Q: The target is the soluble secreted antigen MPT53 from Mycobacterium tuberculosis.

Target sequence: DERLQFTATTLSGAPFDGASLQGKPAVLWFWTPWCPFCNAEAPSLSQVAAANPAVTFVGIATRADVGAMQSFVSKYNLNFTNLNDADGVIWARYNVPWQPAFVFYRADGTSTFVNNPTAAMSQDELSGRVAALTS

Starting minibinder sequence: SNLFHVSKSDSRKELKKKRKVYKEILLILFKAIASVNRRFVKVREAYKAGKITKKEKKKRFKKLEKIEKQIYAKVKIVLNALKKAEKLLQ

Co-folded model of the target and the binder:
Amino acid sequence: DERLQFTATTLSGAPFDGASLQGKPAVLWFWTPWCPFCNAEAPSLSQVAAANPAVTFVGIATRADVGAMQSFVSKYNLNFTNLNDADGVIWARYNVPWQPAFVFYRADGTSTFVNNPTAAMSQDELSGRVAALTS
Amino acid sequence: SNLFHVSKSDSRKELKKKRKVYKEILLILFKAIASVNRRFVKVREAYKAGKITKKEKKKRFKKLEKIEKQIYAKVKIVLNALKKAEKLLQ
Repeated sequence: DERLQFTATTLSGAPFDGASLQGKPAVLWFWTPWCPFCNAEAPSLSQVAAANPAVTFVGIATRADVGAMQSFVSKYNLNFTNLNDADGVIWARYNVPWQPAFVFYRADGTSTFVNNPTAAMSQDELSGRVAALTS
Repeated sequence: SNLFHVSKSDSRKELKKKRKVYKEILLILFKAIASVNRRFVKVREAYKAGKITKKEKKKRFKKLEKIEKQIYAKVKIVLNALKKAEKLLQ
């Protein structure tokens, strides 16, 4: 997938190569710290990511100071990689119109885009979509 | 009175009207969020094309961030009101 041909910096300052996700089940989660639906989803992301170590979770944060992004990650104990996309480069690459949004990658490179700005994705729906990535 | 005030004393007719209006307002607000996202892209593309400086990009991004925060503050108010109206209509 050409959209994965990007590089970025994690919120901890480490380099990240989007190409590392090629051929793997993965979840991209597009969020901002100010969004009430992103805040509502974050506990589910934490729990489902922990329950599914075979699936790589990558959060992609934008439109806030790095400190606010880091505070969000700490607040919800998000133990998966989160990228600093303050300039919106990755968001634009994926044509994300508004938050929150998800891209669910299967190992064969196919993906599903989910974007409902009016509601947080429930933990049950997230779990089901993640389980489908490894079946 | 406050348009977003929802009370147990509201009639069912009033609650249904408020619910409809709140859903319509939310649609407008979410379209406004999409518009802000498009403006962020345009600013980034202008910087990438050398048409604005890094300082101008930062200034414009900060302004758009403020607008986005203001829209989300209104979304929160309307969603809380809608949730209350729906609960009372159960």

A: Every structure and effect described here rests on a computed prediction, not a measurement.

Q: Is the binder mutation Lys57→Val deleterious to binding of MPT53?

A: No, it is predicted to be neutral, leaving the candidate as poor as the start. It swaps a positive charge in helix 2 for a small hydrophobic group, but neither design can be placed reliably on the target, so there are no contacts to compare. The start remains our baseline, the design each mutation is made on.

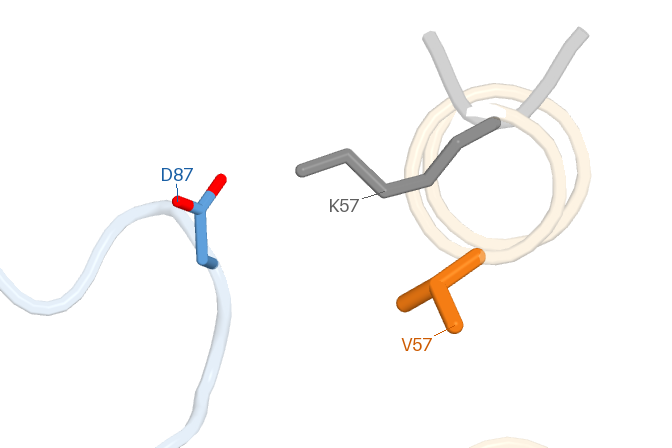
Lys57→Val near target Asp87, with the old side chain in gray, the new one in orange and the target in blue. In every panel, a dashed line is a polar contact in that particular model; the text goes by what most predictions agree on, which may be fewer bonds.

Q: Does Tyr72→His cost us anything in binding?

A: No cost is predicted, but binding looks just as poor. With a smaller, more polar ring at this helix 2 position, the binder still has no clear way to sit on the target. The baseline keeps Tyr72.

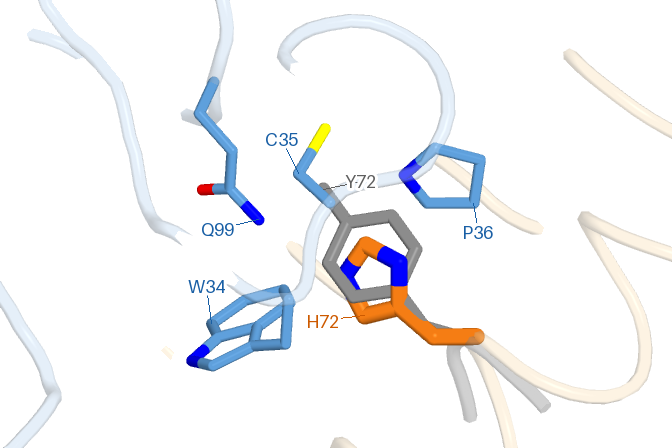
Tyr72→His with target Trp34, Cys35, Pro36 and Gln99.

Q: Tell me whether Phe40→Asp leaves binding better or worse than the baseline.

A: Neither; predicted binding is about equally poor. Trading an aromatic ring in helix 1 for a short acidic side chain leaves the binder's placement unresolved, and Phe40 stays.

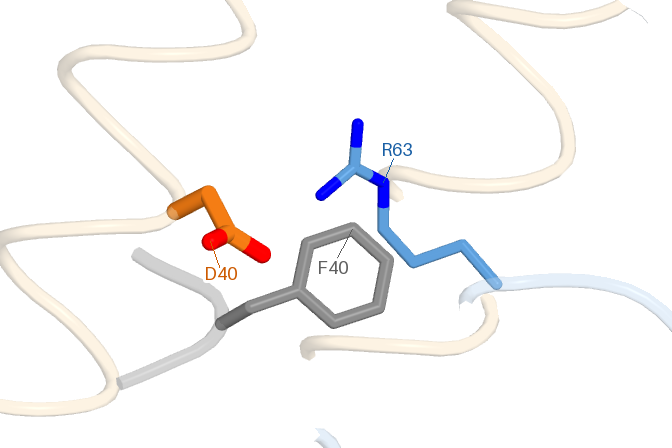
Phe40→Asp with target Arg63.

Q: Predict the direction in which Leu27→Ile shifts affinity.

A: Upward; affinity is expected to rise. This helix 1 side chain stays hydrophobic and the same size, but branches closer to the backbone. The leucine version has no reliable placement, and Ile27 makes no consistent contact with the target, so the contacts don't explain the gain. This candidate becomes the baseline.

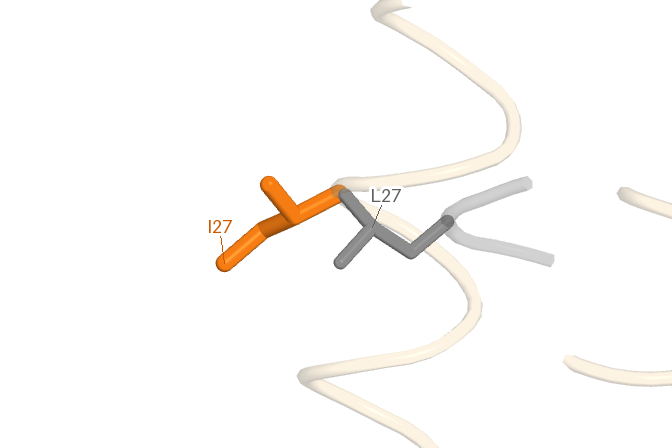
Leu27→Ile, with no target residue near enough to be drawn.

Q: Is Phe30→His deleterious to binding?

A: No; it is predicted to be highly advantageous. Phe30, in helix 1, lies against target Phe37, Trp98 and Pro117. Histidine keeps those contacts and adds a hydrogen bond to the backbone of Pro117, while binder Lys76 and Leu79 now meet target Pro36. Its ring plausibly suits this aromatic and proline surface while offering a polar nitrogen that phenylalanine lacks. His30 joins the baseline.

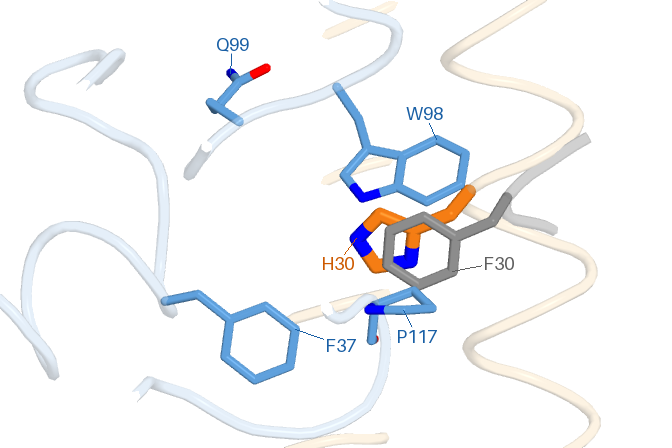
Phe30→His with target Phe37, Trp98, Gln99 and Pro117.

Q: Does Tyr72→Asn cost us any binding?

A: No, it brings a large predicted gain. Tyr72 rests against target Trp34, Cys35 and Gln99, hydrogen bonding to both the side chain and backbone of Gln99. Asparagine trades all that for contact with target Pro36. Elsewhere, binder Leu26 gains contact with target Phe37, binder Ala34 with target Pro97, and binder Val75 with target Pro36. One reading is that the bulky tyrosine, despite its own contacts, keeps both helices from settling onto the target. Asn72 is carried forward.

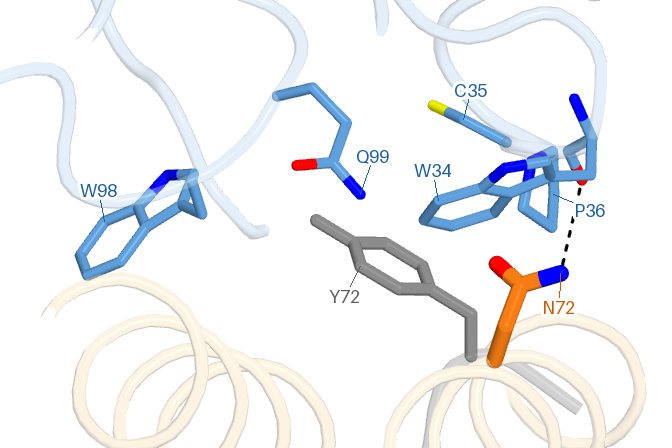
Tyr72→Asn with target Trp34, Cys35, Pro36, Trp98 and Gln99.

Q: Tell me whether Asn37→Asp makes binding better or worse.

A: Probably worse, though the prediction leaves some doubt. Binder Asn37, in helix 1, hydrogen bonds to target Arg63 and the backbone of target Pro97. Aspartate forms a salt bridge with Arg63 but loses the backbone bond, presumably because it has no amide hydrogen to donate.

Binder Ile27 and Glu68 pick up target Pro117 and Arg63, respectively, but binder Ile33 and Ala34 come away from target Trp98, and Ala34 from Pro97 too. The charge pair may not repay that lost packing. The baseline keeps Asn37.

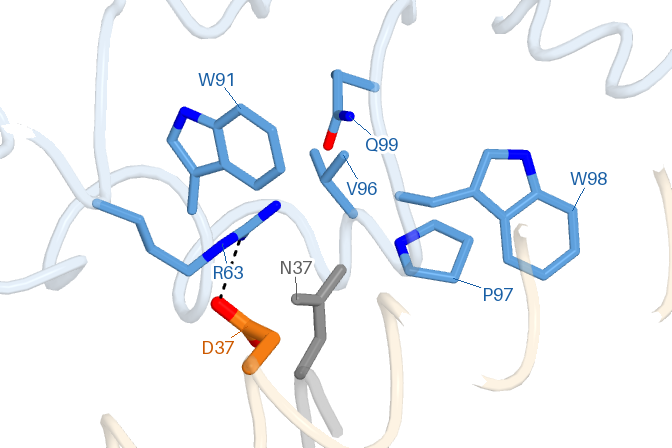
Asn37→Asp with target Arg63, Trp91, Val96, Pro97, Trp98 and Gln99.

Q: Predict which way Arg44→Ile shifts affinity.

A: Neither way; computed affinity is about unchanged. Arg44, in helix 1, lies against target Asp87 and Val89, whereas isoleucine meets target Gly88. Binder Asn37 gains packing with target Pro97 and binder Lys48 with Val89, while binder Asn72 and Val75 lose target Pro36. These changes may offset each other, and Arg44 stays.

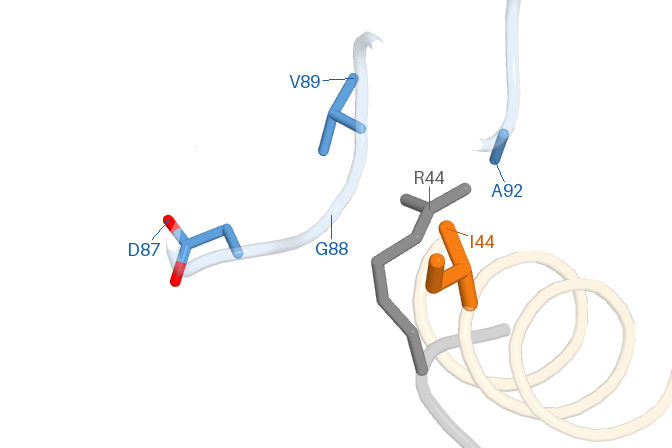
Arg44→Ile with target Asp87, Gly88, Val89 and Ala92.

Q: Is Lys57→Tyr deleterious to binding?

A: No, it is neutral in the prediction. Both side chains only graze target Asp87, which suggests a peripheral position. Binder Phe61 and Glu68 gain contact with target Arg63, and binder Asn72 exchanges target Pro36 for a hydrogen bond to target Gln99, with no evident net benefit. The baseline is unchanged.

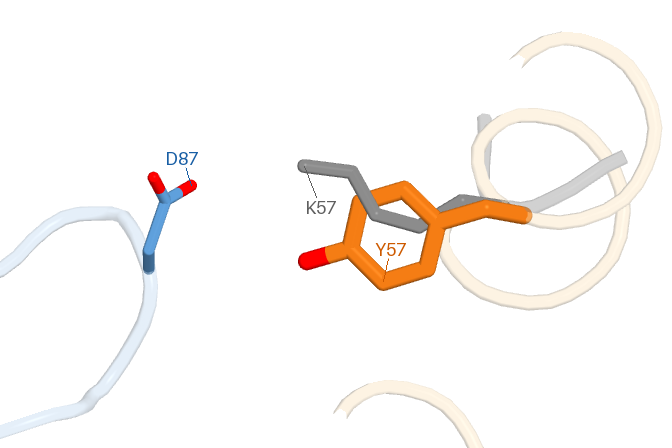
Lys57→Tyr with target Asp87.

Q: Does His30→Leu cost us anything in binding?

A: Yes, a great deal of predicted binding is lost. His30 touches target Phe37, Trp98 and Pro117, and leucine keeps only the last two. Binder Leu26 also loses Phe37, and both it and binder Lys23 lose target Thr118. Binder Glu65 gains a hydrogen bond to target Trp34 and contact with target Ala64, apparently too little to compensate. A flat ring may span this patch in a way that a branched side chain cannot. His30 stays.

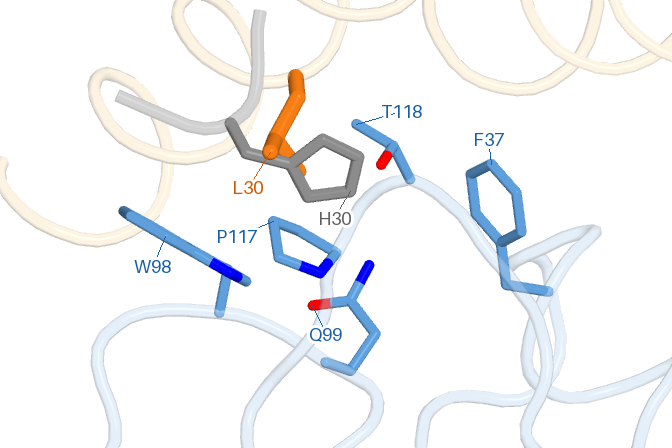
His30→Leu with target Phe37, Trp98, Gln99, Pro117 and Thr118.

Q: Tell me whether the Asn72→Ile candidate binds better or worse than the baseline.

A: Worse, according to the prediction. Isoleucine keeps asparagine's contact with target Pro36 and adds target Trp34. However, binder Leu26 and Val75 both lose target Phe37, and Val75 loses Pro36 as well. As with tyrosine, a bulkier, more hydrophobic side chain here seems to make its own contacts at the expense of others. The baseline keeps Asn72.

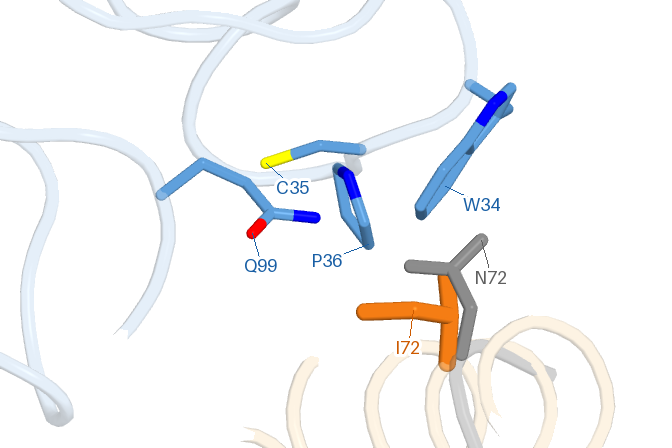
Asn72→Ile with target Trp34, Cys35, Pro36 and Gln99.

Q: Predict the direction in which His30→Tyr moves affinity.

A: Neither direction; modelled affinity stays about level. Tyrosine covers target Phe37, Trp98 and Pro117 as histidine does, and binder Lys58 gains a salt bridge with target Asp65. Since phenylalanine and leucine each fare far worse than histidine, a ring bearing a polar group may be what matters, although tyrosine shows no hydrogen bond here. His30 remains in the baseline.

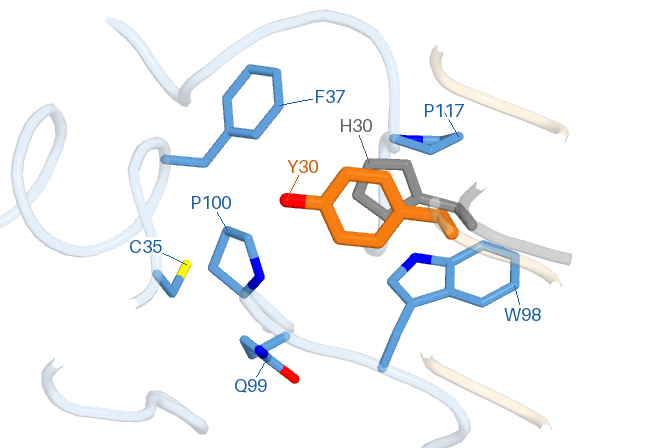
His30→Tyr with target Cys35, Phe37, Trp98, Gln99, Pro100 and Pro117.

Q: Is Ile27→Thr deleterious to binding?

A: No, it is expected to be neutral. In the current baseline Ile27 rests against target Thr118, while the smaller, polar threonine only brushes that residue and target Pro117. Binder Arg44 meets target Gly88 and comes near the like charge of target Arg63, and binder Asn72 loses target Pro36. Close packing at position 27 appears dispensable, but with nothing gained, Ile27 stays.

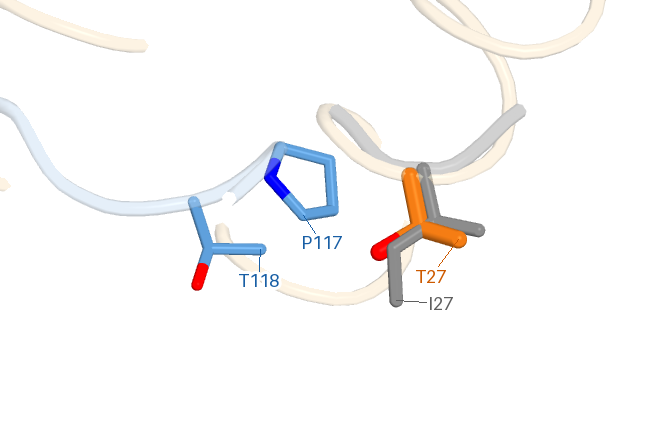
Ile27→Thr with target Pro117 and Thr118.

Q: Does Leu79→Phe cost us any binding?

A: No, it gains predicted binding. Leu79, in helix 2, sits against target Pro36 and Phe37. Phenylalanine keeps both and extends to Ala40 on the same target helix, so the larger ring probably helps by covering more nonpolar surface. Binder Glu68 also gains target Arg63, while binder Asn72 loses Pro36. Phe79 is carried forward.

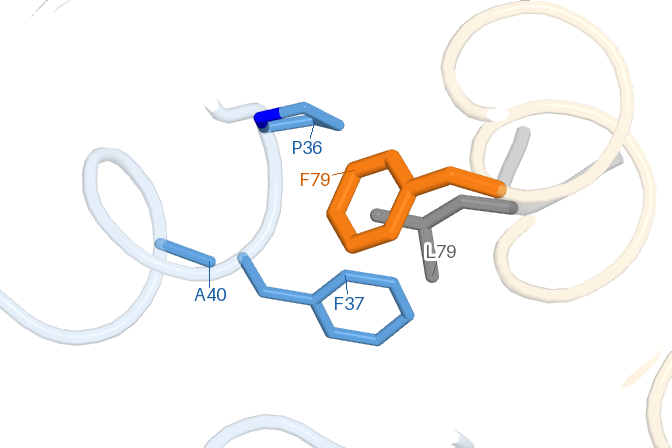
Leu79→Phe with target Pro36, Phe37 and Ala40.

Q: Which design is best overall?

A: The candidate combining Leu27→Ile, Phe30→His, Tyr72→Asn and Leu79→Phe. It is predicted to bind far better than the start, with a confidently modelled interface.

Final sequence: SNLFHVSKSDSRKELKKKRKVYKEILIILHKAIASVNRRFVKVREAYKAGKITKKEKKKRFKKLEKIEKQINAKVKIVFNALKKAEKLLQ

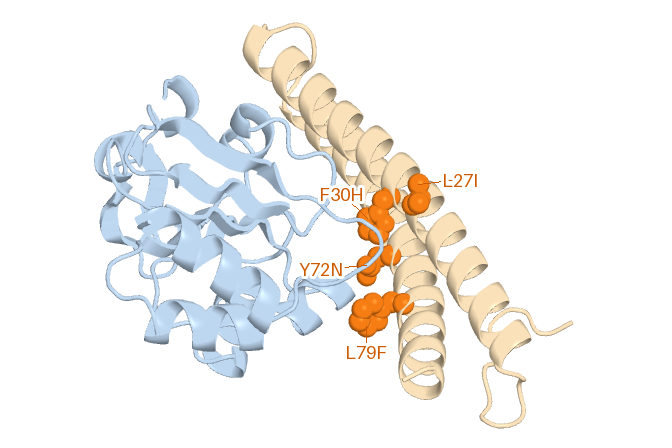
The whole final complex, with the target in pale blue, the binder in pale orange and the side chains that differ from the start as orange spheres.

Q: What does this target want from a binder?

A: The predictions favor two helices covering the target's exposed aromatic residues and prolines. On helix 1, they favor a polar ring at position 30, histidine or tyrosine, spanning target Phe37, Trp98 and Pro117. On helix 2, they favor small, polar asparagine at 72, which in the final design hydrogen bonds to the backbone of target Trp34, and a large hydrophobic ring at 79 over target Pro36, Phe37 and Ala40.

A neutral amide is probably preferred at binder position 37, linking target Arg63 and the Pro97 backbone. Binder Leu26, Ile33, Ala34 and Val75 supply nonpolar packing, and binder Glu68 forms a salt bridge with Arg63, though no candidate tests these directly. Binder positions 27, 44 and 57 look more tolerant, although isoleucine is favored over leucine at 27.

The predictions argue against leucine or phenylalanine at 30, tyrosine or isoleucine at 72, and probably aspartate at 37. They favor side chains that let the rest of the binder stay seated, even when a bulkier one would touch more of the target itself.